User: The target is fungal phytanoyl-CoA dioxygenase domain-containing protein 1: MVICKQPEIGGAVPPHQDSTFLYTSPPSAVGFWYALEDATLANGCLSFLPGSHRWAPVEKRLVRGPGATGTEMVDNDGPRFPDGRVGERRPQGPGGGDAAYVPAEVKAGDLVLIHGNVLHKSERNTSSKGRIIYTFHIIEGEGTEYDRRNWLQPPEQGFTKLYA

The starting minibinder is: MLVSVSLEKNEDGDPALVIRFSDGPESAARKRQRRLERLGFEVRAGRDDDGNYYAEIILRNREDFRRFLANLHKVSRYGALVIRAARQ

Folding the sequences together gives this model.
């Protein structure tokens, strides 16, 4: 069986940006979220804050804690947007708040590409059934630098390349 | 707006991934076409059997695919793309 729900920062999934955890300088992460079953509000589909990848800076980083034991959220001293941009102005009113999250219900076989800076969360699974997904991330290997402080580090031979 | 992916092959059997953005209205699809062309994609435009206008990008090689991922923040104003398989 494939992992039913990827554990992110302790299970229940508050709003987050994937580049906080898979930081490159500048940010380059793209999430691949493949639904192996229908994903609905009842079983924990994704919800996105539309457009937030353009105005929500990556302000924090999840790094290895002191002595490489555990993790720590620290301030990001590197680029906060792809291409070193300063970002767009945050929308005022409902478009910038929690009520602006939009569920992304999908059918089995659909793929959701997730920009590394978009604010998103996973809805709570209130059904009595698990939800099967397959997920992974791609980062740019050229023109960026993967942060050595990131919690996730490649093996000795490096991350798997998408192209040889 | 609906996003779908399909596989095409040319006369020599070389594969290409086609990502179609079906906006519906012609003006929206033409605006998307221009934006995608400015990003350096090979773009085709058309109208589907339901009358919806679309723009689609053709990804033929590694560099095309890298360009797509590197520009996802510009390709998707939403920040996410829900992509349906062509054989739904």

All structures and binding effects here are predicted rather than measured.

The first swap is Arg66 to Val, in the binder's second helix. The arginine forms salt bridges with target Glu140 and Glu142. Does this improve binding?

Reply: No, it makes predicted binding worse. Valine rests against target Tyr163, and binder Arg87 gains contacts with target Lys107 and Asp110, but these apparently cannot replace the lost salt bridges.

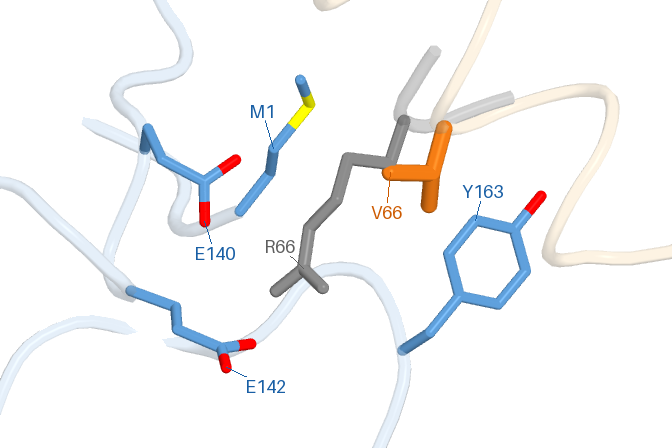
Binder Arg66 (gray) to Val (orange), with target Met1, Glu140, Glu142 and Tyr163 (blue). Each close-up shows one of several predicted models, with close polar atoms joined by dashes; the discussion ignores those that don't recur across predictions.

User: Binder loop residue Gly79 makes a backbone hydrogen bond with target His115. Sort Gly79 to Ile: stronger binder, weaker binder, or no change?

Reply: A much weaker binder is predicted, with no reliable placement on the target. A bulky side chain probably obstructs the close approach of the backbones.

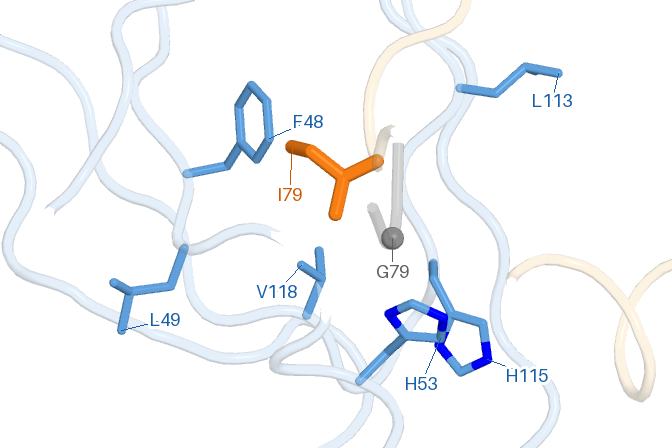
Gly79 to Ile, with target Phe48, His53 and His115.

User: Ile83, in the binder's fifth strand, pairs backbones with target Leu111 and touches target Leu113. Any binding penalty from Ile83 to Leu?

Reply: None predicted, and no bonus either. Leucine keeps both contacts and also leans on Leu111, suggesting that a similar hydrocarbon serves about equally well. The baseline keeps isoleucine.

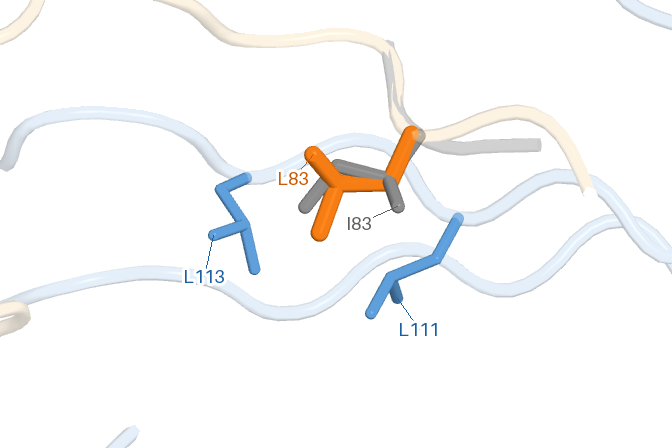
Ile83 to Leu, with target Leu111 and Leu113.

User: Does Ile83 to Glu, beside those same target leucines, improve binding?

Reply: No, predicted binding is far worse, and the docking becomes uncertain. Burying a charge against leucines is likely costly.

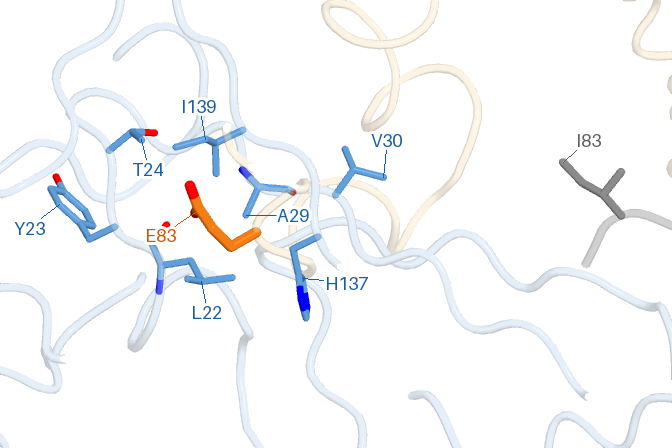
Ile83 to Glu, overlaid on the baseline's pose, with target Tyr23, Val30 and Ile139.

User: Binder helix residue Phe65 lies against target Leu162 and Tyr163. Is Phe65 to Tyr stronger, weaker or unchanged?

Reply: Far weaker in the prediction, which finds no dependable complex. The added hydroxyl may lack room or a hydrogen-bond partner in this nonpolar spot.

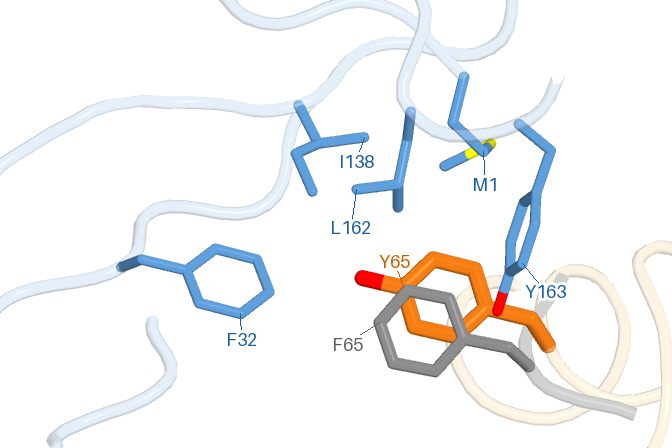
Phe65 to Tyr, with target Phe32, Leu162 and Tyr163.

User: In the binder's loops, Ser76 has a backbone hydrogen bond with target His53, while Gln88 has no lasting contact. Any penalty from Ser76 to His plus Gln88 to His?

Reply: Yes, a large predicted penalty, with no clear binding mode. Position 76 is the likelier culprit because it meets the target, but neither swap is tested alone.

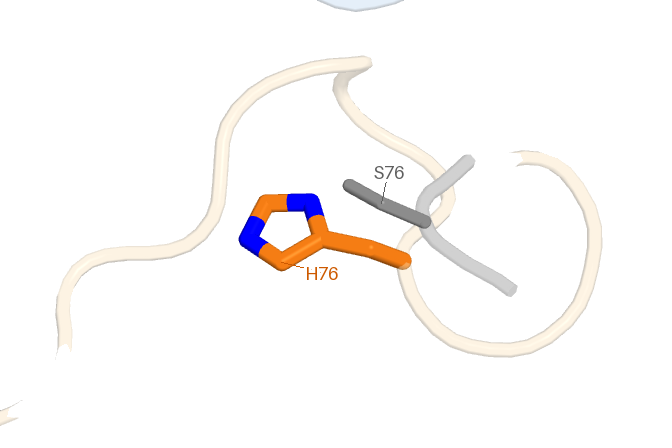
Ser76 to His, with no target residue near enough to draw.

User: Binder helix residue Phe68 touches target Leu113. Does Phe68 to His improve binding?

Reply: No, it makes computed binding far worse and leaves the binder's position unresolved. A smaller, polar ring probably covers the leucine poorly.

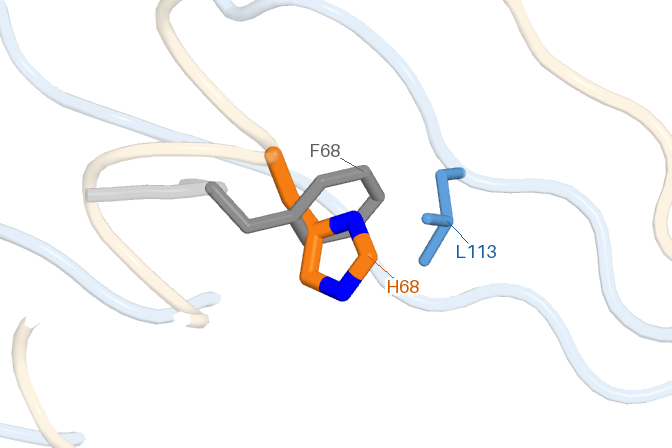
Phe68 to His, with target Leu113.

User: Binder helix residue Leu72 contacts target Val30 and His115, and binder Ile83 contacts target Leu111 and Leu113. Sort Leu72 to Thr plus Ile83 to Met: stronger, weaker or no change?

Reply: Much weaker by prediction, without a trustworthy complex. Short, polar threonine may leave a hydrophobic gap, though the methionine could also contribute.

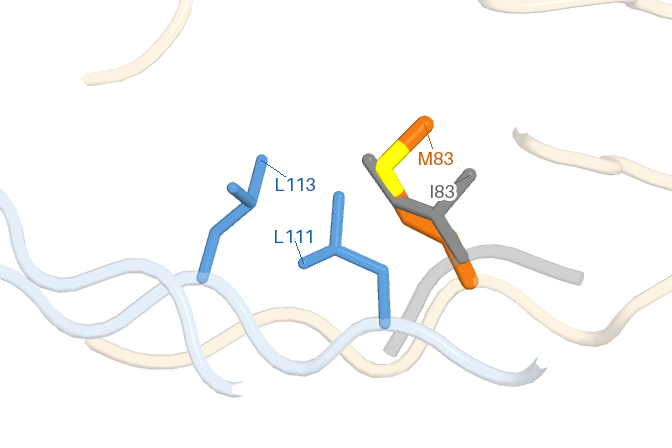
Ile83 to Met, with target Leu111 and Leu113.

User: Any penalty from Arg66 to His, replacing the partner of target Glu140 and Glu142?

Reply: Yes, a predicted penalty. Histidine touches target Met1 and hydrogen-bonds with target Glu140 and Tyr163, but forms neither salt bridge. As with valine, losing the positive charge seems to matter.

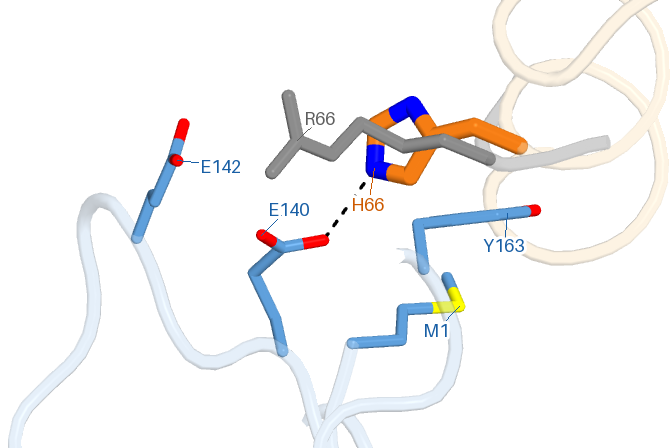
Arg66 to His, with target Met1, Glu140, Glu142 and Tyr163.

User: Binder strand residue Arg84 only grazes target Asp110. Does Arg84 to Lys improve binding?

Reply: No, modelled binding is worse. Lysine actually gains a salt bridge with Asp110, so the contacts don't explain the decline.

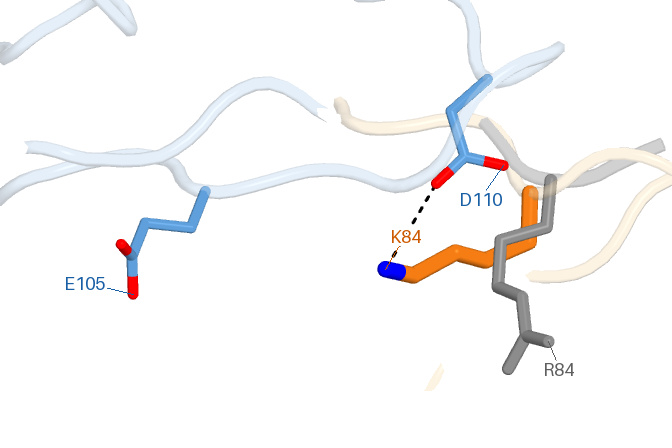
Arg84 to Lys, with target Glu105 and Asp110.

User: Is Gly79 to Thr, at the backbone bond with target His115, stronger, weaker or unchanged?

Reply: Far weaker, as computed, with no settled docking. Threonine and isoleucine both branch near the backbone, where there may be little room or a need for glycine's flexibility.

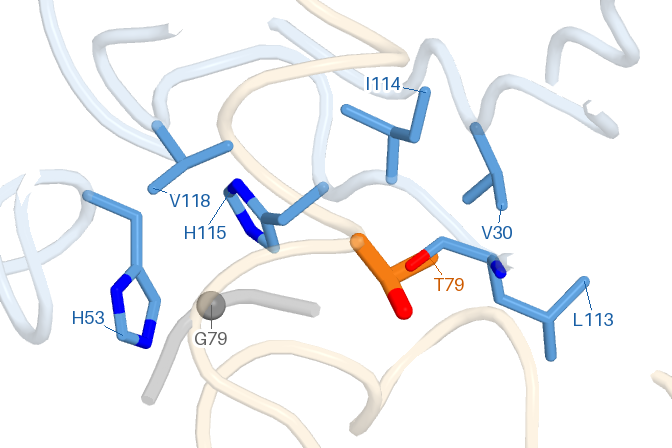
Gly79 to Thr, overlaid on the baseline's pose, with target His53, Ile114 and His115.

User: Binder loop residue Arg77 sits close to target Arg54. Any penalty from Arg77 to Glu?

Reply: None; it's a predicted bonus, and this mutant becomes the baseline. Glutamate only brushes target Gly51, His53 and Arg54, so relief of charge repulsion is the likely benefit. Elsewhere, binder Leu72 and His73 gain contacts with target Leu113 and Pro82, respectively, although binder Arg35 now nears Arg54 and binder Arg62 loses its salt bridge with target Glu142.

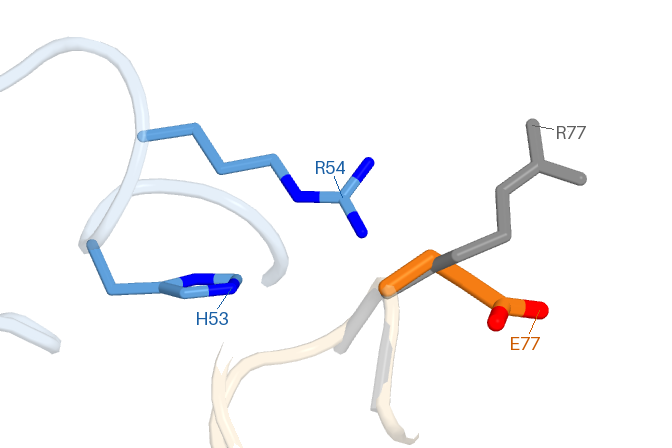
Arg77 to Glu, with target His53 and Arg54.

User: Binder Leu72 now touches target Val30, Leu113 and His115, and binder strand residue Val82 touches target Val106 and Val112. Does Leu72 to Arg plus Val82 to Trp improve binding?

Reply: No, expected binding is far worse, and no convincing complex emerges. A buried charge, an oversized ring or both could be responsible.

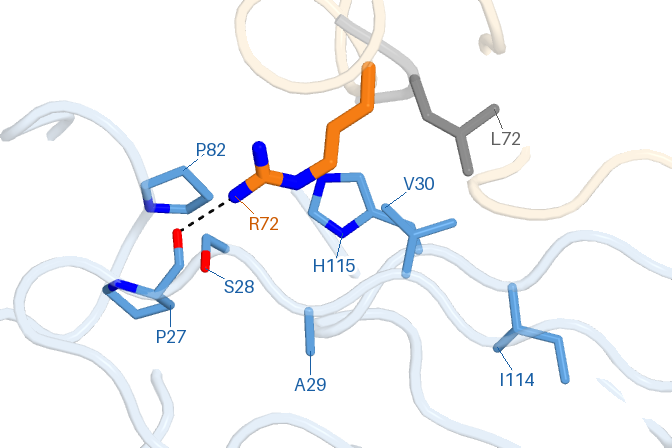
Leu72 to Arg, with target Val30, Ile114 and His115.

User: Binder loop residue Tyr78 rests on target Pro50 and pairs backbones with target Gly51. Sort Tyr78 to Asp: stronger, weaker or no change?

Reply: A stronger binder is predicted, so Asp78 joins Glu77 in the baseline. Both contacts survive without the ring. Binder Glu77 gains a backbone hydrogen bond with target Arg54, and binder Leu72 reaches target Ile114, while binder Ser76 loses its bond with target His53. Extra negative charge may suit the surroundings of Arg54, which is also no longer close to binder Arg35.

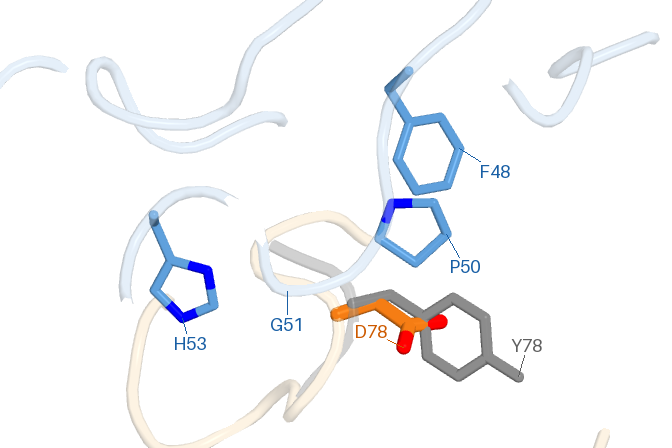
Tyr78 to Asp, with target Phe48, Pro50, Gly51 and His53.

User: Any penalty from Phe68 to Leu, against target Leu113?

Reply: Yes, a heavy predicted penalty. Leucine hardly reaches Leu113, and binder Phe65, Leu72 and His73 lose contacts with target Tyr163, Val30 and His53, respectively. Together with histidine, this suggests the position needs both size and nonpolar character.

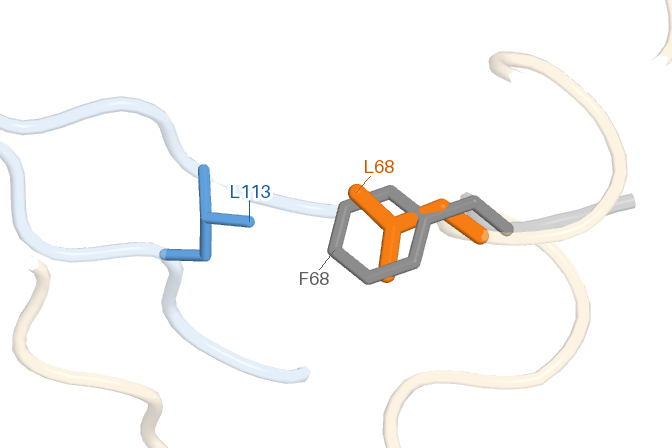
Phe68 to Leu, with target Leu113.

User: Binder Leu72 nestles among target Val30, Leu113, Ile114 and His115, and binder loop residue Arg87 forms a salt bridge with target Asp110. Does Leu72 to Val plus Arg87 to Phe improve binding?

Reply: No, it makes predicted binding much worse. Valine retains only Val30, and phenylalanine finds no stable partner. Either lost packing or the lost salt bridge could explain it.

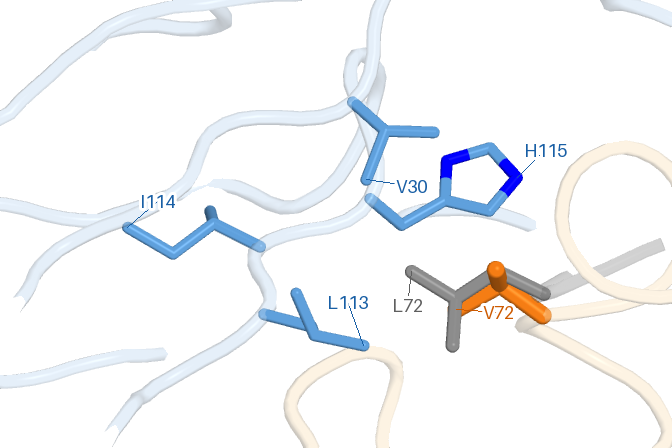
Leu72 to Val, with target Val30, Leu113, Ile114 and His115.

User: On the binder's fifth strand, Ala80 touches target Phe48 and Ile114, and Ala85 has a backbone hydrogen bond with target Asp110. Is Ala80 to Val plus Ala85 to Thr stronger, weaker or unchanged?

Reply: Stronger in the prediction, and both swaps enter the baseline. Valine keeps alanine's partners, while threonine makes no persistent contact. Binder Val82 trades target Val112 for target Val106 and Asp110. Fuller packing at position 80 is plausible, but the swaps' effects cannot be separated.

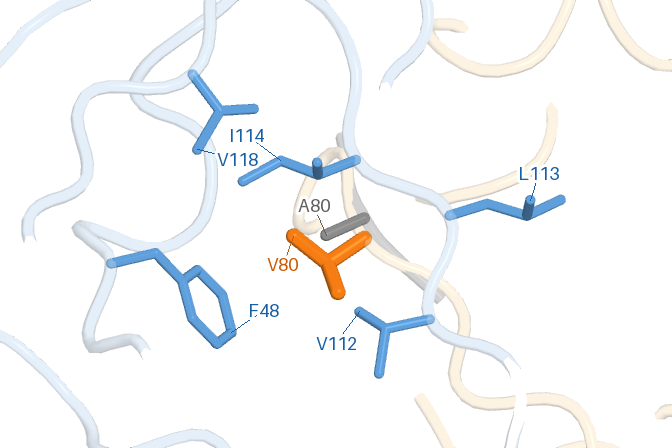
Ala80 to Val, with target Phe48, Val112 and Ile114.

User: Which design is best overall, and what does this target want?

Reply: The best carries Arg77 to Glu, Tyr78 to Asp, Ala80 to Val and Ala85 to Thr, and is predicted to bind far better than the start: MLVSVSLEKNEDGDPALVIRFSDGPESAARKRQRRLERLGFEVRAGRDDDGNYYAEIILRNREDFRRFLANLHKVSEDGVLVIRTARQ

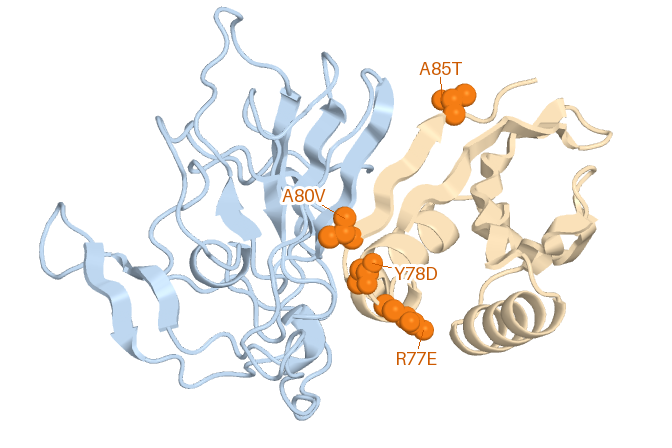
The final complex, with the target pale blue, the binder pale orange and changed side chains as orange spheres.

The predictions favor backbone pairing of binder Gly79, Leu81 and Ile83 with target His115, Leu113 and Leu111. Along that binder stretch, they favor glycine at 79, compact nonpolar side chains at 80 and 82, and isoleucine or leucine at 83.

On the binder's helix, they favor Phe68 and Leu72 over the hydrophobic patch around target Leu113, phenylalanine rather than tyrosine at 65, and Arg66 beside target Glu140. In the binder's loop, they favor acidic residues at 77 and 78, near target Arg54.

They argue against branched side chains at binder position 79, a negative charge at 83, and smaller or more polar residues at 68. Replacing Leu72 also looks risky, though that evidence comes entirely from double mutants.